Student: The target is dUTPase, with this sequence: MNLKKLFELQRQLDERIEQEHPRQDGEDRLEKKILALAVEVGELANETRCFKFWSVKPPSEQAVILEEYADVLRFGLSIGLDILDEMYLDFFPFHWDNITRQFIEIFARIGELGFVIKTGGKRWIKYEYEQLMRLIFGLAPLLGFTWEQVMDAYLRKNAINYERQDSGVY

The starting minibinder is: NKELEEVELKIEWGEKHVQRELLRLAIWVKEKSGGSEESLKQVKKETEFVGGYVKLLREDIAELKEKRDKLKQ

The two are predicted to dock like this:
Amino acid sequence: MNLKKLFELQRQLDERIEQEHPRQDGEDRLEKKILALAVEVGELANETRCFKFWSVKPPSEQAVILEEYADVLRFGLSIGLDILDEMYLDFFPFHWDNITRQFIEIFARIGELGFVIKTGGKRWIKYEYEQLMRLIFGLAPLLGFTWEQVMDAYLRKNAINYERQDSGVY
Amino acid sequence: NKELEEVELKIEWGEKHVQRELLRLAIWVKEKSGGSEESLKQVKKETEFVGGYVKLLREDIAELKEKRDKLKQ
């Protein structure tokens, strides 16, 4: 997983958004991004339907779920650009064995991140962000996605073409 | 006195955070029990990650406790 490339692509998107929607004086967008991430995680959970024990409806099609996952990833990366002094390139995925538990743990980390950005030290803030992103990355294989699928979906969402690196192309 | 109350809350919050992270790790490790070689590698890597963080956070808490003691004189 190439986190440096993902953060670079996200930086370009964030710069474009800033140009189209310049911030007002003193505006802090980090807290708004954290709320937006929570909303997108909820939308993703809705498409999986993993918690709906009262319904027999199947999950949404994998393509729909993957598009919602890409939205989650986009906001997660954007938050990192606000929090991290330097890009940490070694976020190894972390997951529980239950999709519903994974979502609960993600929501827990979003809430803690939202609280510690106002009151915590840099070390705690970075740790909560890292744990959150490790859970988000760990969610992809639980939903049945490869990292190639995730990267392709992310690029389509951002309207950025991603060419596969091949050795020996002539 | 307000500063002292804030420092004491940060100490309590930090210690509870450490306890919660160690508990979360212990629960996750228990769920990986019965382990393949791959599960044992994941347990080792995660334990080192969380343990390294906890060590650093405990140092931060120790600094807060020194500040607390100074404010109580």

Tutor: All structures and binding effects here are predictions and may be mistaken.

Student: The binder's Lys45, on helix 2, rests against target Phe92. Does p.Lys45Arg leave binding better or worse?

Tutor: Neither; predicted binding is about equal. Arginine keeps that contact, probably because both side chains offer a long hydrocarbon stem.

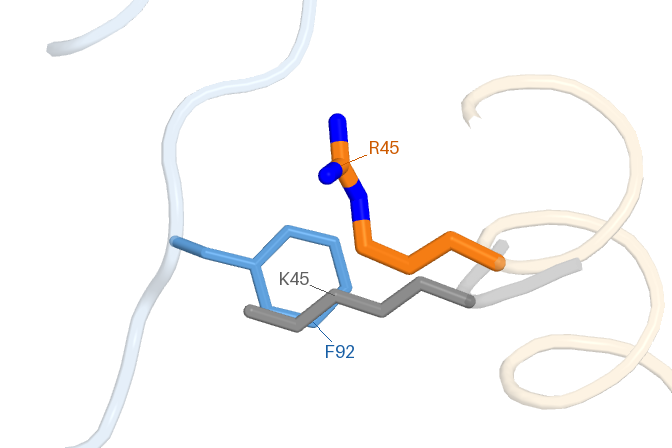
p.Lys45Arg beside target Phe92, with the old side chain gray, the new one orange and target residues blue. Here and below, any dashes link polar atoms that lie close in one sampled model; some don't hold up in repeat predictions, and the text doesn't count them.

Student: Binder Phe49, on helix 2, packs against target Phe92, Tyr127 and Arg134. Would p.Phe49Lys outcompete the baseline?

Tutor: No, it is predicted to lose. Lysine forms salt bridges with target Asp90 and Glu130, but leaves both aromatic partners and sits near positive Arg134. Charge pairing apparently cannot replace the ring.

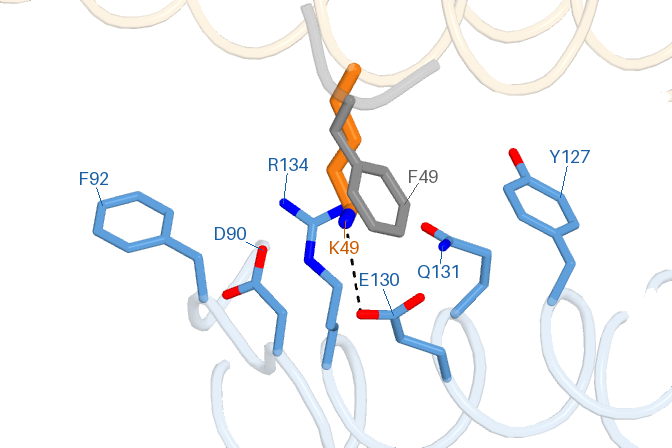
p.Phe49Lys with target Asp90, Phe92, Tyr127, Glu130 and Arg134.

Student: Binder Asp60, late in helix 2, forms a salt bridge with target Arg123. What would you anticipate from p.Asp60Trp?

Tutor: A predicted decline. Tryptophan reaches target Trp124, but the bridge disappears and binder Leu56 loses Arg123, which probably outweighs the gain.

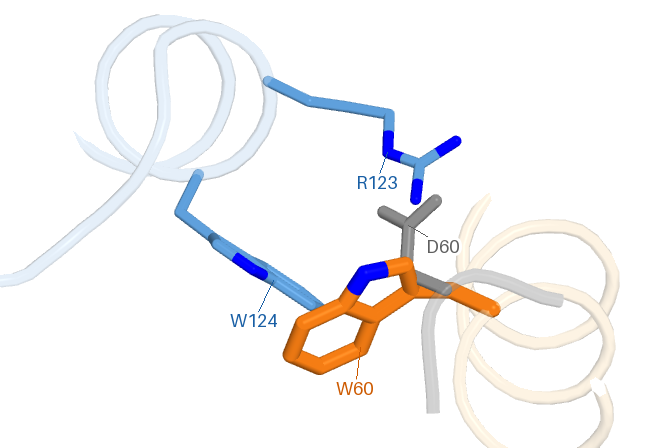
p.Asp60Trp with target Arg123 and Trp124.

Student: On helix 1, binder His17 hydrogen-bonds to target Trp124 and packs against it and Tyr127. Which way does binding move with p.His17Ile?

Tutor: Neither way, in the model. Isoleucine keeps only the Trp124 packing, while binder Arg20 gains a salt bridge with target Glu128. The hydrogen bond seems dispensable.

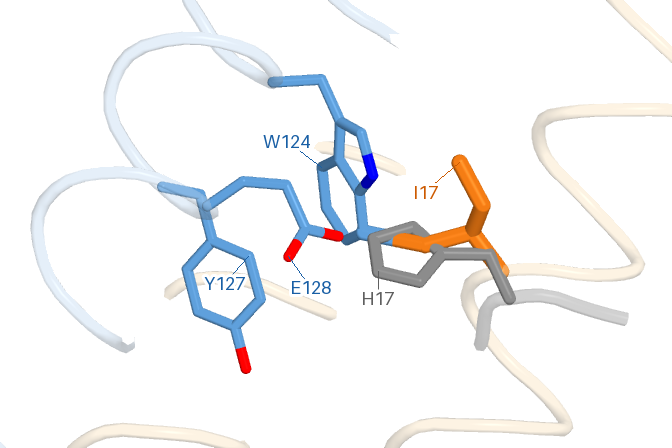
p.His17Ile with target Trp124, Tyr127 and Glu128.

Student: Binder Gly14 grazes target Trp124, near His17's contacts, while Asp60 pairs with target Arg123. How does combining p.Gly14Ala, p.His17Phe and p.Asp60Glu rank?

Tutor: Level with the baseline, as computed. Ala14 and Phe17 pack against Trp124, Phe17 also meeting target Tyr127 and Glu128. Glu60 hydrogen-bonds to Trp124 and touches Arg123 without the bridge. Gains and losses may cancel.

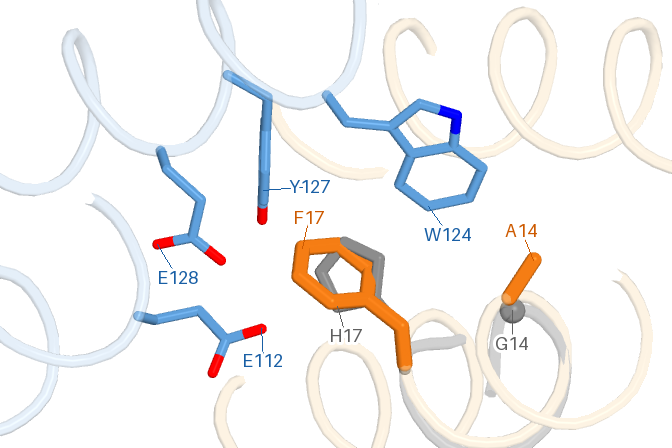
p.His17Phe and p.Gly14Ala with target Glu112, Trp124, Tyr127 and Glu128.

Student: Binder Leu56, on helix 2, lies against target Arg123. In which direction does p.Leu56Phe push binding?

Tutor: Downward, by prediction. Phenylalanine touches the same arginine, so the contacts don't explain the drop.

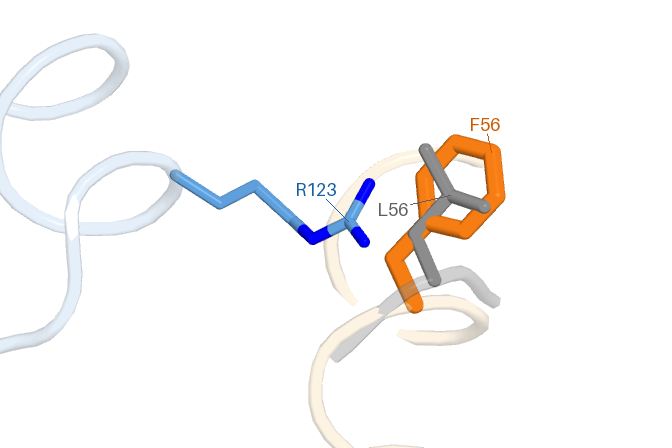
p.Leu56Phe beside target Arg123.

Student: Back to binder Phe49, among target Phe92, Tyr127 and Arg134. Is p.Phe49Tyr better or worse?

Tutor: Better in predicted binding, and it becomes the baseline. The ring keeps its partners and adds hydrogen bonds to target Glu130 and Gln131. A hydroxyl plausibly suits this polar border of an aromatic patch.

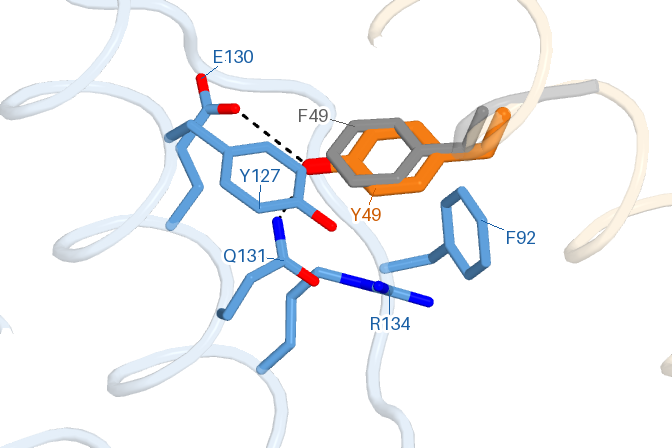
p.Phe49Tyr with target Phe92, Tyr127, Glu130, Gln131 and Arg134.

Student: One turn along, binder Tyr53 packs against target Arg123 and Tyr127. Would p.Tyr53Val outcompete the new baseline?

Tutor: Plausibly not; they are modelled as evenly matched. Valine retains only Tyr127, but binder Leu57 now meets target Trp124 and binder Asp60 packs against Arg123, perhaps compensating. Tyr53 stays.

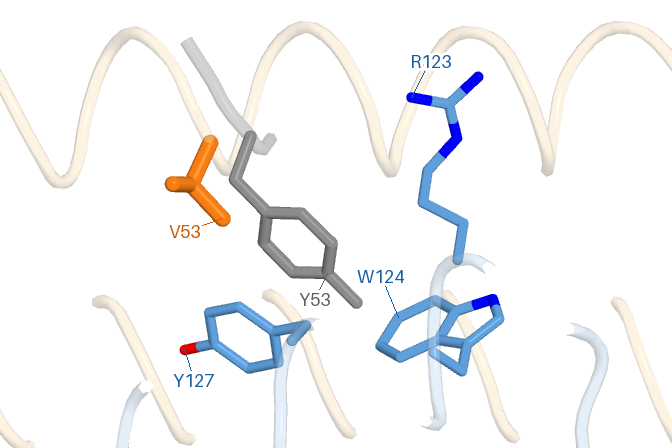
p.Tyr53Val with target Arg123, Trp124 and Tyr127.

Student: Binder Lys32, on helix 1, pairs with target Asp97; Gln42 and Leu57, on helix 2, have no lasting target contact. What do you anticipate from p.Lys32Arg, p.Gln42Glu and p.Leu57Phe together?

Tutor: A predicted improvement, and all three carry forward. Arg32 keeps the salt bridge, Glu42 makes no stable contact, and Phe57 packs against target Arg123, Trp124 and Tyr127. Binder Tyr53 gains a hydrogen bond to target Glu130, while Tyr49 leaves Tyr127. The new ring is a plausible cause, but this variant cannot separate the changes.

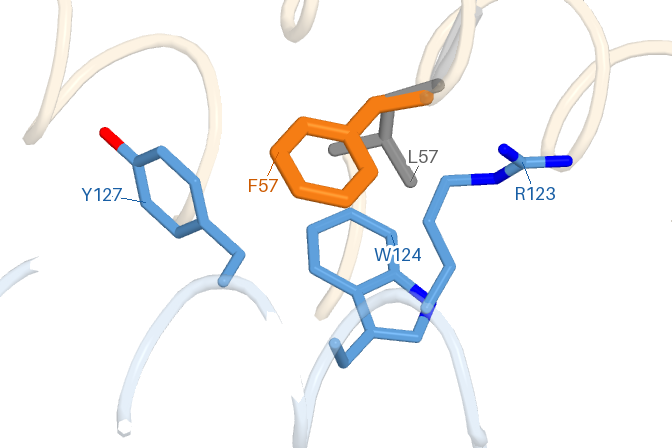
p.Leu57Phe with target Arg123, Trp124 and Tyr127.

Student: Binder Glu21 pairs with target Arg109 and hydrogen-bonds to Tyr127. Binder Glu46 touches target Phe94 and pairs with Arg134, and Leu56 meets Arg123. Which way does binding go with p.Glu21Asp, p.Glu46Ala and p.Leu56Phe?

Tutor: Sharply downward, in the prediction. Asp21 and Phe56 keep their partners, but Ala46 loses Phe94 and the salt bridge, and binder Tyr49 lets go of target Gln131. Those losses may contribute, as may Phe56, which was unfavorable alone.

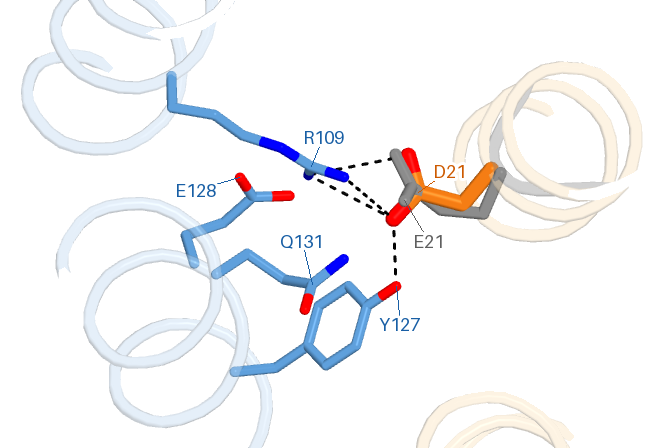
p.Glu21Asp with target Arg109, Tyr127, Glu128 and Gln131.

Student: Binder Tyr49 now packs against target Phe92, Gln131 and Arg134 and hydrogen-bonds to Glu130 and Gln131. How does the reversal, p.Tyr49Phe, rank?

Tutor: Level with the baseline in predicted binding, so tyrosine stays. The hydrogen bonds vanish, but the ring holds Phe92 and Arg134, and binder Tyr53 regains target Arg123. The hydroxyl's benefit seems to depend on its surroundings.

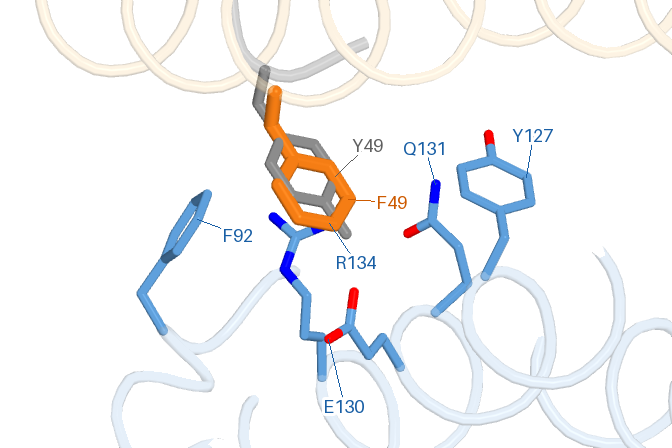
p.Tyr49Phe with target Phe92, Tyr127, Glu130, Gln131 and Arg134.

Student: With binder Tyr49 making those same contacts, where does p.Tyr49Met push binding?

Tutor: Downward, as modelled. Methionine loses target Phe92 and only brushes Tyr127, Gln131 and Arg134. A flexible hydrophobic chain seems a poor substitute for a broad, flat ring.

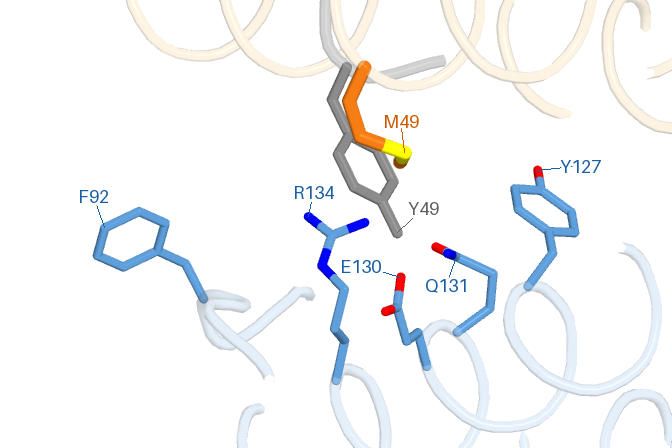
p.Tyr49Met with target Phe92, Tyr127, Glu130, Gln131 and Arg134.

Student: Binder Lys10, on helix 1, has no persistent contact, Tyr49 sits as before, and Asp60 pairs with target Arg123. Do p.Lys10His, p.Tyr49His and p.Asp60Phe together leave binding better or worse?

Tutor: Far worse, by prediction. His10 reaches target Gly120 and the Thr119 backbone. His49 keeps Phe92 and hydrogen-bonds to Arg134, but loses Glu130 and Gln131. Phe60 trades the salt bridge for packing on Arg123 and Trp124, while binder Leu56 and Phe57 lose Arg123. That echoes Trp60, though no single change can be blamed.

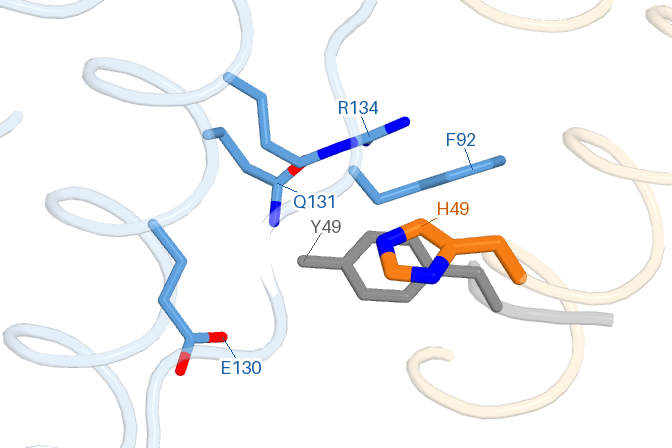
p.Tyr49His with target Phe92, Glu130, Gln131 and Arg134.

Student: Binder Lys45 and Tyr49 share target Phe92, and binder Phe57 lies against target Arg123, Trp124 and Tyr127. Would p.Lys45Arg, p.Tyr49Phe and p.Phe57Leu together outcompete the baseline?

Tutor: No, they are expected to lose heavily. Arg45 and Phe49 keep Phe92, but Leu57 merely skims Arg123. The first two changes were each about neutral alone, which points toward the missing ring at 57, although their combination could also matter.

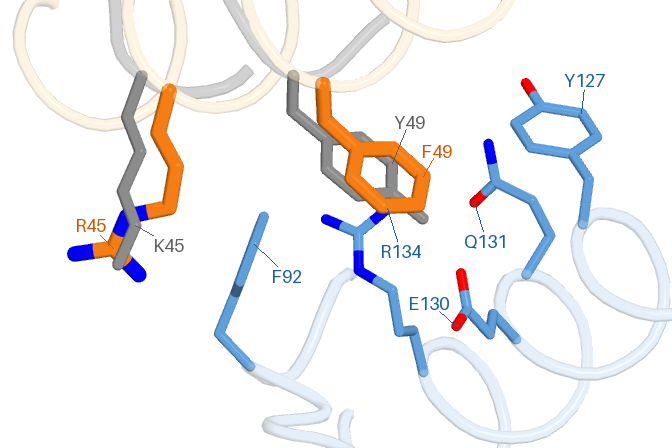
p.Tyr49Phe and p.Lys45Arg with target Phe92, Tyr127, Glu130, Gln131 and Arg134.

Student: Binder Tyr53 now hydrogen-bonds to target Lys126 and Glu130 and packs against Tyr127 and Glu130. What would you anticipate from p.Tyr53Trp?

Tutor: An improvement in predicted binding, making it the baseline. Tryptophan gives up the hydrogen bonds and spreads across target Arg123, Lys126 and Tyr127. Its broad face probably suits their long stems and ring. Since valine was tolerated earlier, size seems an opportunity here rather than a requirement.

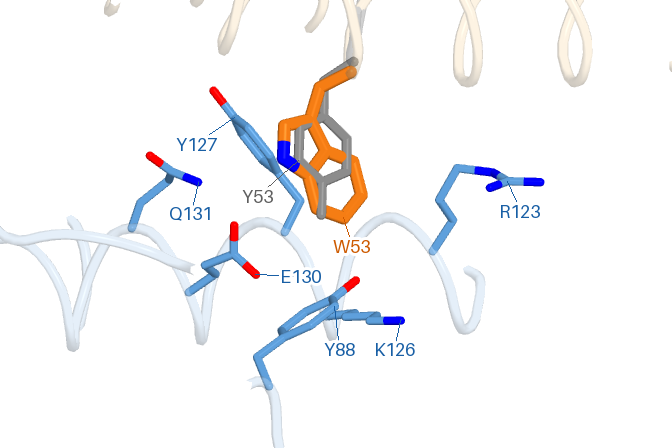
p.Tyr53Trp with target Tyr88, Arg123, Lys126, Tyr127, Glu130 and Gln131.

Student: Binder Glu46, on helix 2, touches target Phe94 and forms a salt bridge with Arg134. Which way does binding move with p.Glu46Asp?

Tutor: Downward, in the model. Aspartate keeps both contacts and adds target Phe92, so the contacts give no clear explanation. The shorter chain might pair less comfortably.

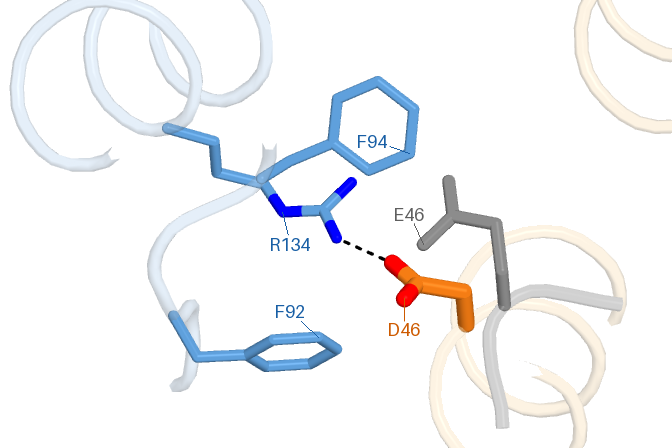
p.Glu46Asp with target Phe92, Phe94 and Arg134.

Student: Which design comes out best overall?

Tutor: The one carrying p.Lys32Arg, p.Gln42Glu, p.Phe49Tyr, p.Tyr53Trp and p.Leu57Phe, with a confidently modelled interface and far better predicted binding than the start: NKELEEVELKIEWGEKHVQRELLRLAIWVKERSGGSEESLKEVKKETEYVGGWVKLFREDIAELKEKRDKLKQ

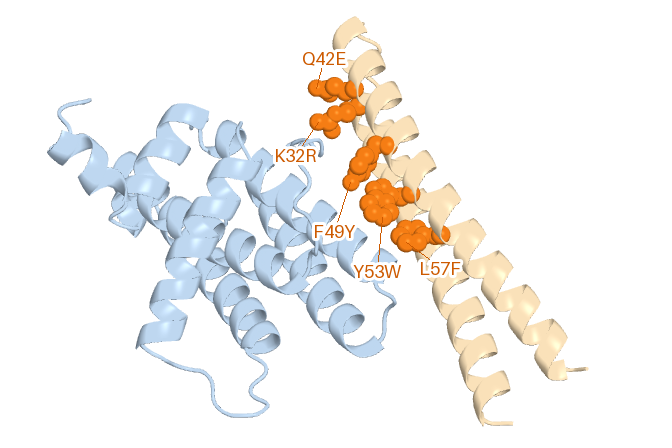
The final complex, with the target pale blue, the binder pale orange and side chains that differ from the start as orange spheres.

Student: So what does this target want from a binder?

Tutor: The predictions favor aromatic rings along binder helix 2: tyrosine or phenylalanine at 49 against target Phe92 and Arg134, tryptophan at 53 across Arg123, Lys126 and Tyr127, and probably phenylalanine at 57 against Arg123, Trp124 and Tyr127. Around these, they favor Glu46 paired with target Arg134, and Leu56 and Asp60 beside Arg123. Binder positions 17 and 45 tolerate the substitutions tried.

On helix 1, binder Trp13 packs against target Phe115, Val116 and Trp124, and Trp28 against Phe94 and Trp96. Binder Glu21, Arg24 and Arg32 pair with target Arg109, Glu105 and Asp97, respectively. None of these positions was changed alone, so their importance is inferred from structure.

The predictions argue against lysine or methionine at 49, a shorter side chain at 46, phenylalanine at 56, and bulky rings in place of the acid at 60.